# Side-chain swaps in a nanobody designed against the Veg protein

The target was the Veg protein from Bacillota.

Target sequence: MTELERIKQEMERNIGKKVWVKAKRGRSKSVVNEGVINQTFPSVFTIQIQDDGTTGVLSYTYGDILTRNLELKIME

Starting nanobody, numbered sequentially along the chain: QVQLVESGGGSVQAGGSLRLSCAASGVTSILNSMGWFRQAPGKQREFVAAIDLRSGSTYYADSVKGRFTITRDNAKNTMYLQMDSLKPEDTAVYYCNAEERLAVGLWIQYWGQGTQVTVSS

In silico complex, binder last:
């Protein structure tokens, strides 16, 4: 099993759970959000977030996690 | 499913000692770290101590450094917090926390139910 396949399986297993999301923005900056793992698709997944009372949806690839451009901490 | 069970809480006079334990069960992969947080009434949960389970490195909040010691039992996924020279301000519910690495870039955190520590002056 590849590491990318393991990431995909774990994301599928944890749909609906709260998550702390750290995403790289440019060379030295990161943006942190809290959200919920929403849906998974073959190449991408989505995170539902609350931003100033508005529900938004962010889309990422599993490769974003593999390269550490995106880091997730799932909250049981 | 990882489950964390705290024990060892109780009441003690200032200057006394307590030893908290946290046992992790249901671990299907390797835990990355374990630690303790505490929450006093009306306050936000705060970090107390942690241990990196791979390297053995320990970390402490400034308010407990020199008084508290975190250790582990390598064989049992069990962690201990020795609390010496206790002060009334240490009164709180103490929560065990564990972090499991699921994949590169992906972690999951588990929390125990909490154990009450009360320090009387």
């Amino acid at each position: 099993m590849t590491e990318l396949e393991r990431i995909k399986q774990e994301m599928e297993r944890n749909i609906g759970k709260k998550v702390w999301v750290k995403a790289k923005r440019g060379r030295s900056k990161s943006v942190v959000n809290e959200g919920v793992i929403n849906q998974t698709f073959p190449s991408v997944f989505t995170i539902q977030i609350q931003d100033d009372g508005t529900t938004g949806v962010l889309s990422y690839t599993y490769g974003d996690i593999l390269t550490r451009n995106l880091e997730l901490k799932i909250m049981e | 499913q990882v489950q964390l069970v705290e024990s060892g809480g109780g009441s003690v006079q200032a200057g006394g000692s307590l030893r908290l334990s946290c046992a992790a069960s249901g671990v299907t992969s390797i835990l990355n770290s374990m630690g303790w947080f505490r929450q006093a009434p009306g306050k936000q949960r705060e970090f107390v101590a942690a241990i990196d389970l791979r390297s053995g490195s320990t970390y402490y909040a400034d308010s407990v450094k020199g008084r508290f010691t975190i250790t582990r039992d390598n064989a049992k996924n069990t962690m201990y917090l020795q609390m010496d020279s206790l002060k009334p301000e240490d009164t709180a519910v103490y929560y065990c926390n564990a972090e499991e690495r699921l994949a590169v870039g992906l972690w999951i955190q588990y929390w125990g139910q909490g154990t009450q520590v009360t320090v009387s002056s």

All structures and binding effects described here come from computation, and none was measured.

## 1. V104M/W107K

The first variant carried V104M/W107K in the nanobody's CDR3 loop, and computed binding went down. V104 had rested against target E3 and R68, with a backbone hydrogen bond to E3. W107 had covered target R68, E71 and K73 while its backbone paired with L72 and I74. The variant could not be placed reliably, so its contacts are unknown. A lysine near target R68 and K73 may have been repelled, but the effects of the two swaps could not be separated.

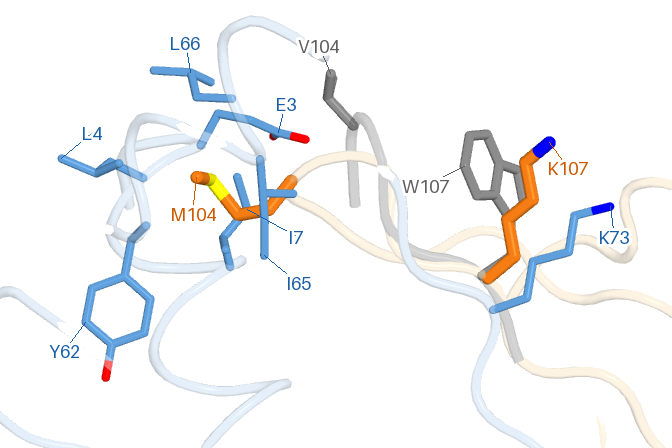
V104M/W107K laid onto the earlier pose near target E3, I65 and K73, with old side chains gray, new ones orange and target residues blue. Dashes in these pictures mark polar contacts in a single prediction; some don't hold up in repeat predictions, and the text doesn't count them.

## 2. G105T

With G105T in CDR3 of the starting design, predicted binding was reduced. The glycine had formed a main-chain hydrogen bond with target L72, and no dependable pose emerged for threonine. One possible reason is that a side chain branching right beside the backbone hindered the conformation needed for this pairing.

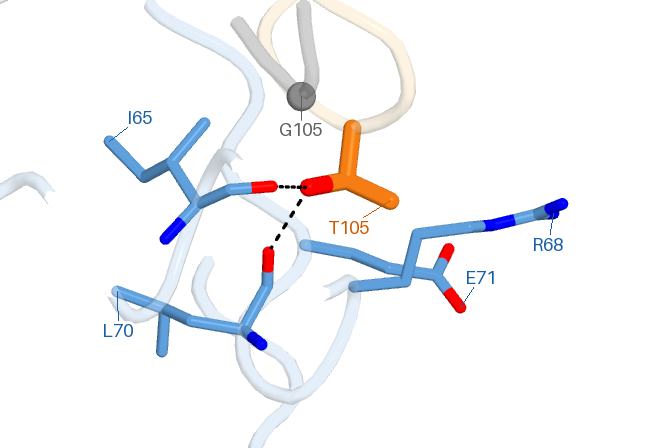
G105T beside target I65, R68, L70 and E71.

## 3. L106F

The CDR3 swap L106F lowered computed binding. Leucine had nestled among target E10, M11, L72 and I74, in a largely hydrophobic patch between a helix and a strand. The variant's position on the target was uncertain, so it is only an inference that the larger, rigid ring fitted this patch less well.

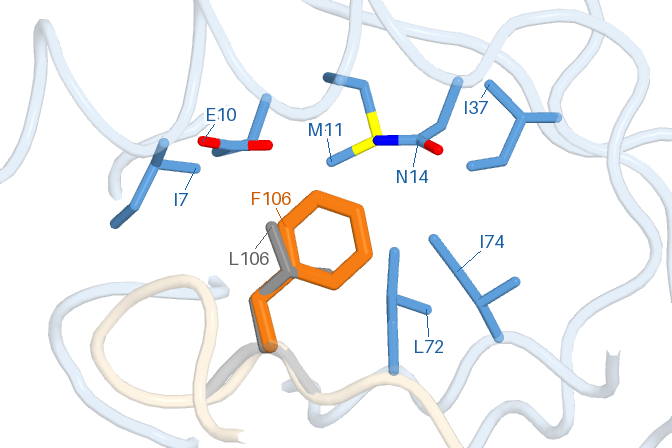
L106F among target E10, M11, L72 and I74.

## 4. L102I

Predicted binding was also reduced by L102I, leaving the starting sequence as the best design so far. In CDR3, L102 had lain against E10 on the target helix. Isoleucine has the same size but branches closer to the backbone. With no trustworthy model of the complex, the contacts did not explain the decline.

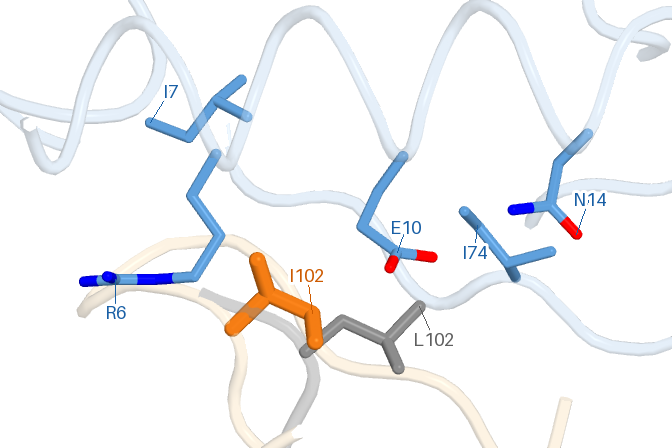
L102I near target R6, I7, E10 and N14.

## 5. W107Y/I108M

The modelled interface improved with W107Y/I108M, and both CDR3 swaps were carried forward. Y107 retained the backbone hydrogen bonds to target L72 and I74 and the packing against E71 and K73, giving up only tryptophan's contact with R68. M108 touched target I74, whereas isoleucine had also reached E76.

Neither residue gained a contact that would account for the result. A smaller ring or a more flexible neighbor may have settled more easily along the target strand, but neither swap could be credited alone.

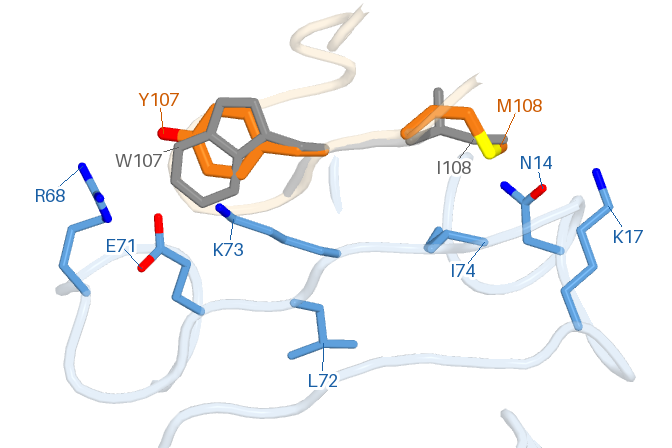
W107Y/I108M alongside target R68, E71, L72, K73 and I74.

## 6. M108Y

M108Y left predicted binding essentially unchanged. Like methionine, tyrosine leaned on target I74, and it also reached E76 and formed a hydrogen bond with K17. These additions brought no clear benefit, perhaps because a hydrogen bond to a flexible lysine largely replaces bonds to water. The best design so far kept M108.

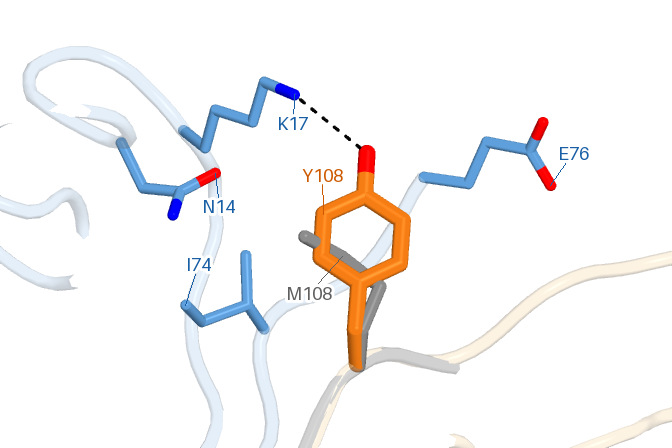
M108Y with target N14, K17, I74 and E76.

## 7. L102Y

Computed binding went down sharply with L102Y. Leucine had packed against target E10, but the tyrosine variant could not be positioned with any confidence. Its long aromatic side chain may have been too bulky for the space beside the target helix.

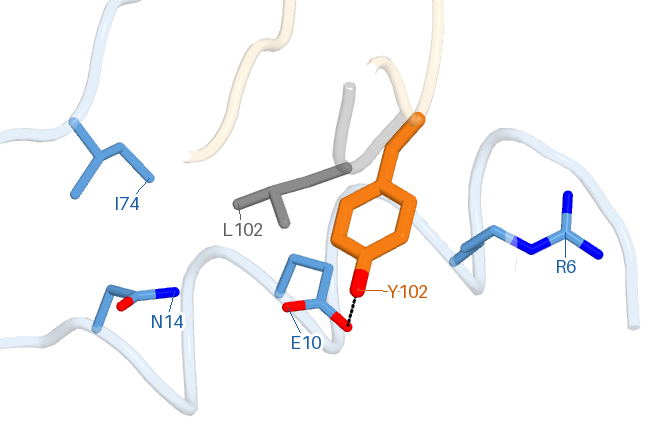
L102Y near target R6, E10 and N14.

## 8. L102I

L102I was tried again, now alongside Y107 and M108, and predicted binding was about the same as for the best design so far. Isoleucine preserved the contact with target E10 and added a backbone hydrogen bond to R6. Elsewhere, binder R101 lost a salt bridge to target E3, and binder Y107 lost contact with target E71, so gains and losses may have cancelled. The contrast with variant 4 suggests that the swap's effect depended on the rest of the loop. Leucine was retained.

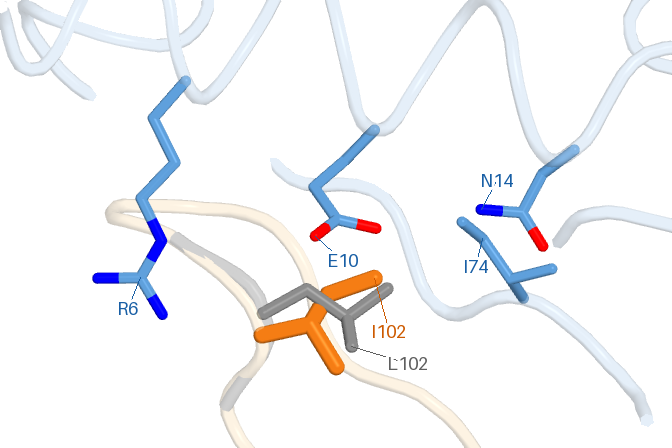
L102I with target R6, E10, N14 and I74.

## 9. V104P/Y107W

With V104P/Y107W, the modelled interface deteriorated. Proline still touched target E3 but lacked valine's contact with R68 and its backbone hydrogen bond to E3, consistent with proline having no amide hydrogen. Tryptophan kept the pairing with target L72 and I74 and the contact with E71, but not tyrosine's contact with K73. The salt bridge from binder R101 to target E3 also disappeared. Either swap could have been responsible, and neither was kept.

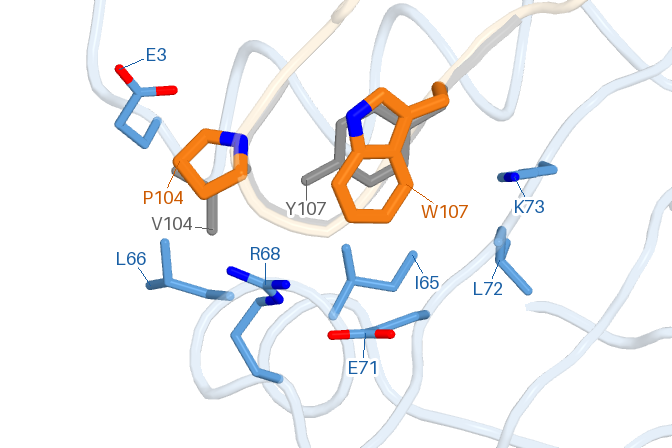
V104P/Y107W near target E3, R68, E71 and K73.

## 10. G105N

Computed binding went up with G105N, making this variant the best design so far. Asparagine maintained glycine's main-chain bond to target L72, packed against I65 and R68, and formed a hydrogen bond to the backbone of I65. Binder V104 meanwhile lost its contact with target R68.

The new side chain probably filled space that glycine had left empty. Unlike the threonine tried in the starting design, asparagine does not branch next to the backbone, which may explain their different results.

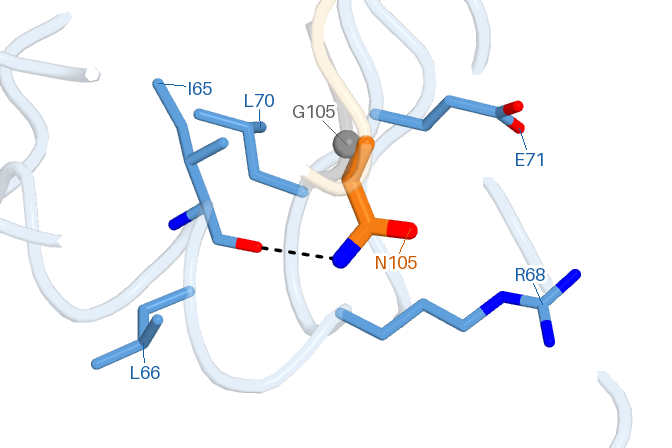
G105N beside target I65, L66, R68 and L70.

## 11. M108D/Y110R

Predicted binding was greatly reduced by the CDR3 pair M108D/Y110R. In the best design so far, M108 lay against both target I74 and E76. Aspartate gave up that packing and put a negative charge close to E76. Arginine kept tyrosine's contact with target E76 and added a salt bridge to it, but binder Q109 lost its backbone bond to the same residue. Repulsion and lost packing plausibly outweighed the new ion pair, although neither swap was tested alone.

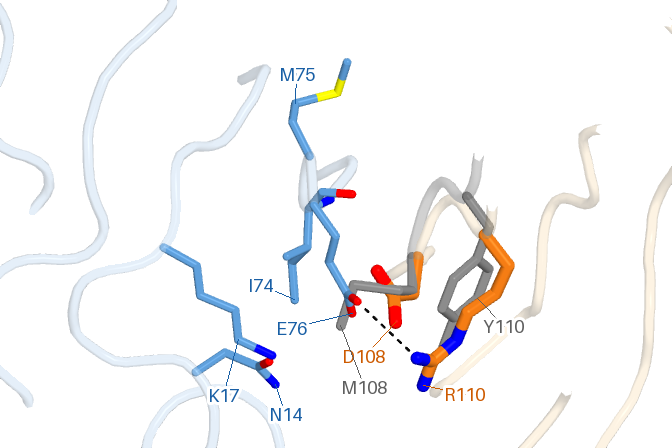
M108D/Y110R near target K17, I74, M75 and E76.

## 12. V104A

Computed binding held steady with V104A. Alanine preserved both the backbone hydrogen bond and the packing with target E3, losing only the contact that valine by then made with L66. This suggests that the backbone at position 104 mattered more than the extra bulk of valine. The swap was not carried forward.

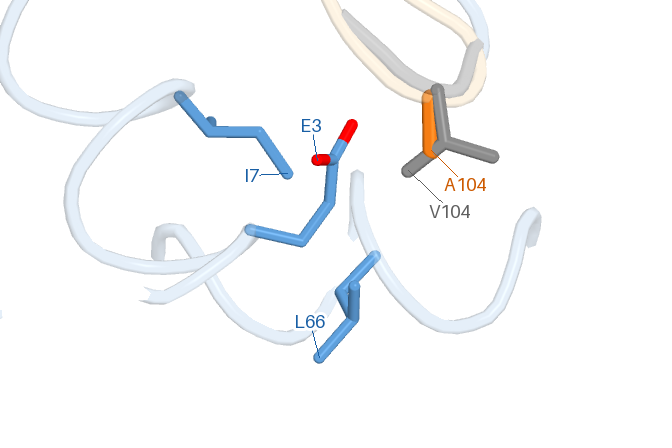
V104A with target E3, I7 and L66.

## 13. N32D

The CDR1 swap N32D improved predicted binding and became part of the best design so far. Neither asparagine nor aspartate made a persistent contact with the target, so the contacts offered no explanation. An indirect effect on loop shape or overall charge is possible but was not demonstrated.

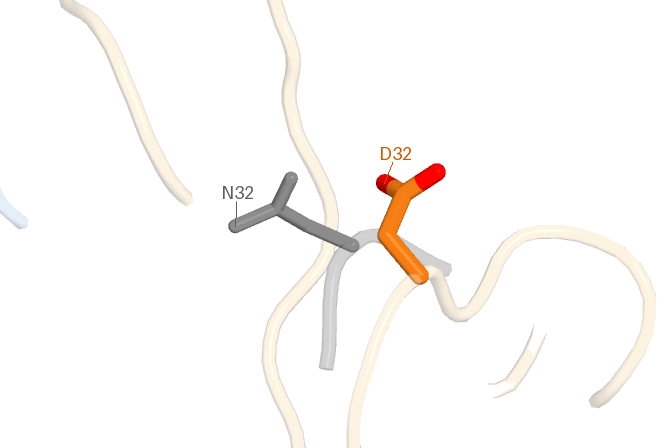
N32D, with no target residue near enough to be drawn.

## 14. E99V

The modelled interface deteriorated markedly with E99V, at the start of CDR3. Glutamate had formed a salt bridge with target K73, whereas valine found no stable partner on the target. Binder V104 also lost contact with target L66. A short, uncharged side chain cannot pair with lysine in this way, and the size of the drop suggests that the salt bridge was an important anchor.

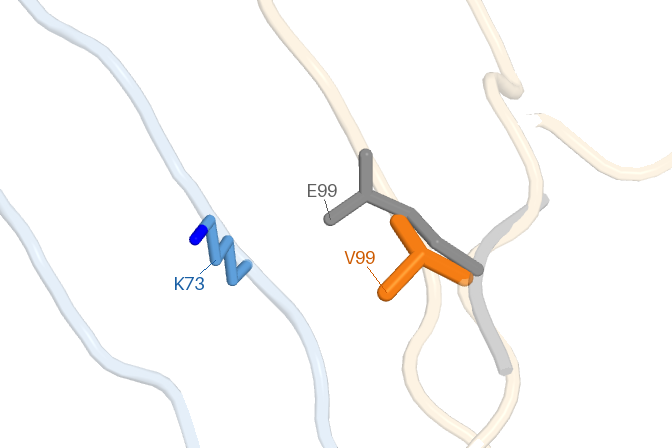
E99V and target K73.

## 15. Y110N

Y110N reduced predicted binding. Tyrosine had rested against target E76, while asparagine made no lasting contact. The losses spread along the binder: M108 no longer reached target E76, and Q109 lost both its packing on target K73 and its backbone bond with E76. The aromatic ring therefore appeared to hold this end of CDR3 against the target.

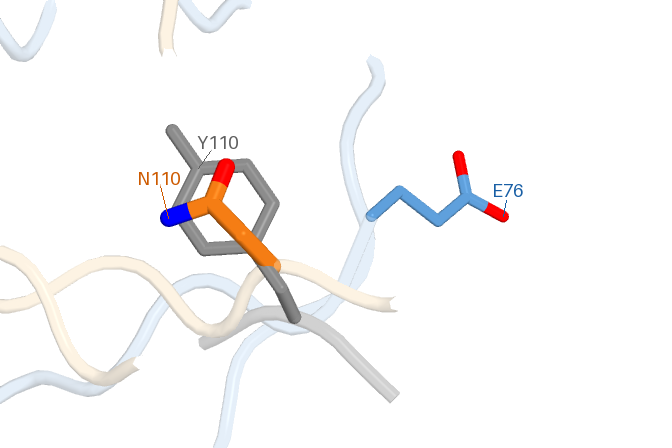
Y110N and target E76.

## 16. E99D/L106S

Computed binding went down steeply with E99D/L106S, and the nanobody adopted a different pose. Serine kept none of leucine's packing against target E10, M11, L72 and I74. Aspartate still formed a salt bridge with target K73 and gained another with R68, but it sat near the like charge of E71. Removing a hydrophobic anchor at position 106 is a plausible cause, although the shorter acid at position 99 may have contributed.

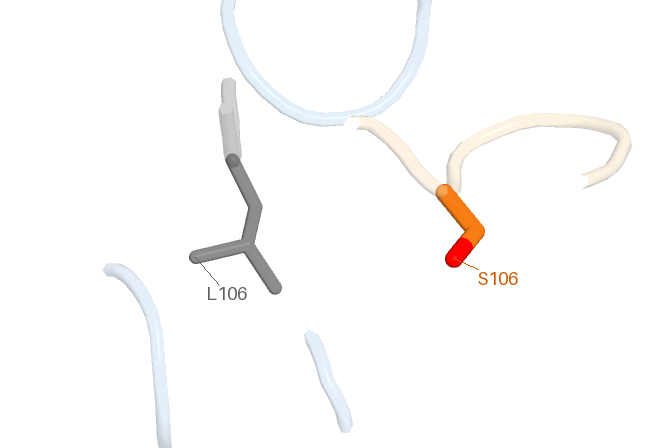
L106S with the old binder laid onto the new pose and no target residue close enough to draw.

## 17. Y110D

With Y110D, predicted binding was strongly reduced. The contact with target E76 vanished, and binder M108 and Q109 lost the same interactions as in variant 15. Aspartate resembles asparagine in size, so the larger penalty may reflect its negative charge in the neighborhood of the acidic target E76.

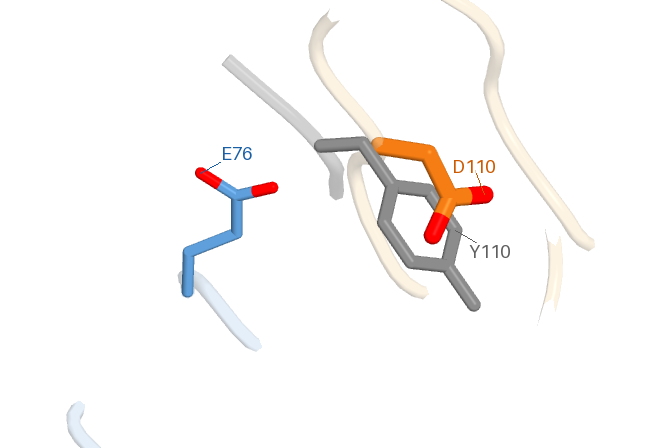
Y110D and target E76.

## 18. L106F

L106F was repeated on the best design so far, and the modelled interface deteriorated. This time a pose was available, and phenylalanine touched the same target residues as leucine: E10, M11, L72 and I74. Next to it, binder N105 switched its hydrogen bond from the backbone of target I65 to that of L70 and gained a contact with E71. The ring may thus have been accommodated only by shifting the loop, in keeping with the decline in variant 3.

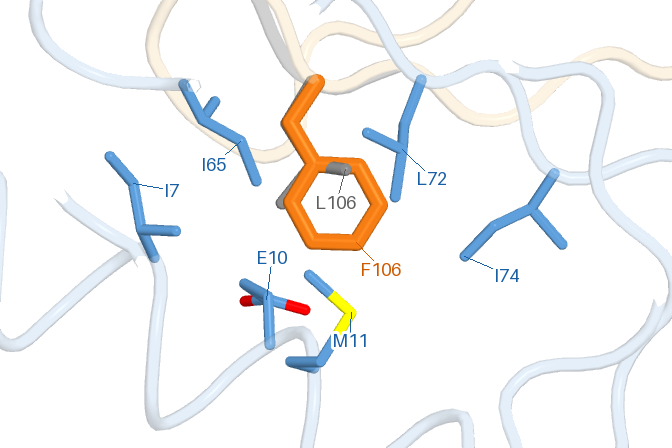
L106F among target E10, M11, I65, L72 and I74.

## 19. N105S

Predicted binding was practically unchanged by N105S, and asparagine was retained. Serine kept the main-chain bond with target L72 and the packing on I65. It lacked asparagine's hydrogen bond to the I65 backbone, along with the packing and hydrogen bond that asparagine by then made with target R68. Binder A103 also lost contact with target I7. Since these losses cost little, the contact with I65 shared by both residues may have been the more useful feature.

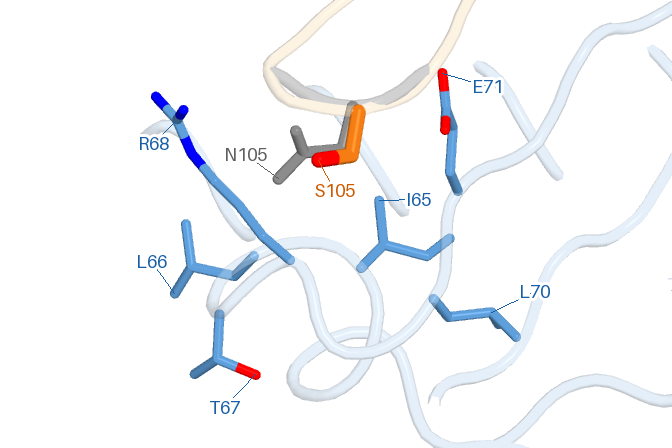
N105S beside target I65, R68, L70 and E71.

## The final design and what the target favors

The best design overall was variant 13, which carried N32D/G105N/W107Y/I108M. Its predicted binding was greatly improved over the start, and its interface was modelled with moderate confidence.

Final sequence: QVQLVESGGGSVQAGGSLRLSCAASGVTSILDSMGWFRQAPGKQREFVAAIDLRSGSTYYADSVKGRFTITRDNAKNTMYLQMDSLKPEDTAVYYCNAEERLAVNLYMQYWGQGTQVTVSS

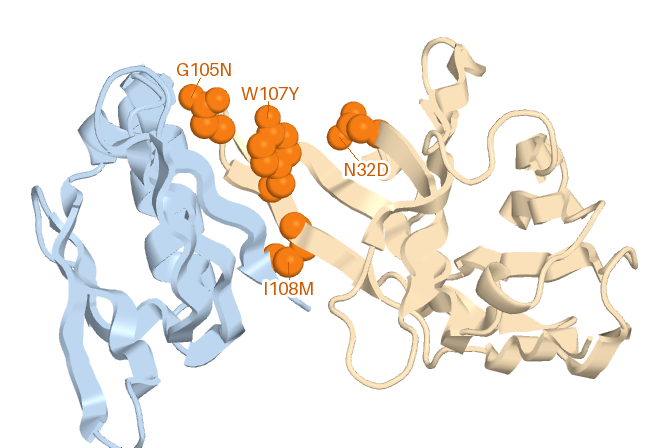
The whole final complex, with the target pale blue, the binder pale orange and the side chains that differ from the start as orange spheres.

The predictions favor a CDR3 that runs along the target's last strand, with the backbones of binder residues 105, 107 and 109 bonded to target L72, I74 and E76. Three binder side chains appear to secure this arrangement: glutamate at 99 paired with target K73, leucine at 106 in the patch around target M11, L72 and I74, and tyrosine at 110 against target E76. Binder residues 102 to 104 cover the target helix from E3 to E10, with leucine suited to 102 and either valine or alanine to 104. Outside CDR3, binder Q1 adds a hydrogen bond to target E76.

At binder position 105, the models favor a small polar residue, asparagine or serine, that reaches target I65. Tyrosine at 107 and methionine at 108 were favored as a pair, and tyrosine served about equally at 108. Aspartate at 32 helped computed binding without any steady contact.

The predictions argue against aromatic rings at binder positions 102 and 106, threonine at 105, loss of the acid at 99, and short polar residues at 110, especially aspartate. Proline or methionine at 104, serine at 106, lysine at 107 and aspartate at 108 also warrant caution, although each was seen only together with another swap.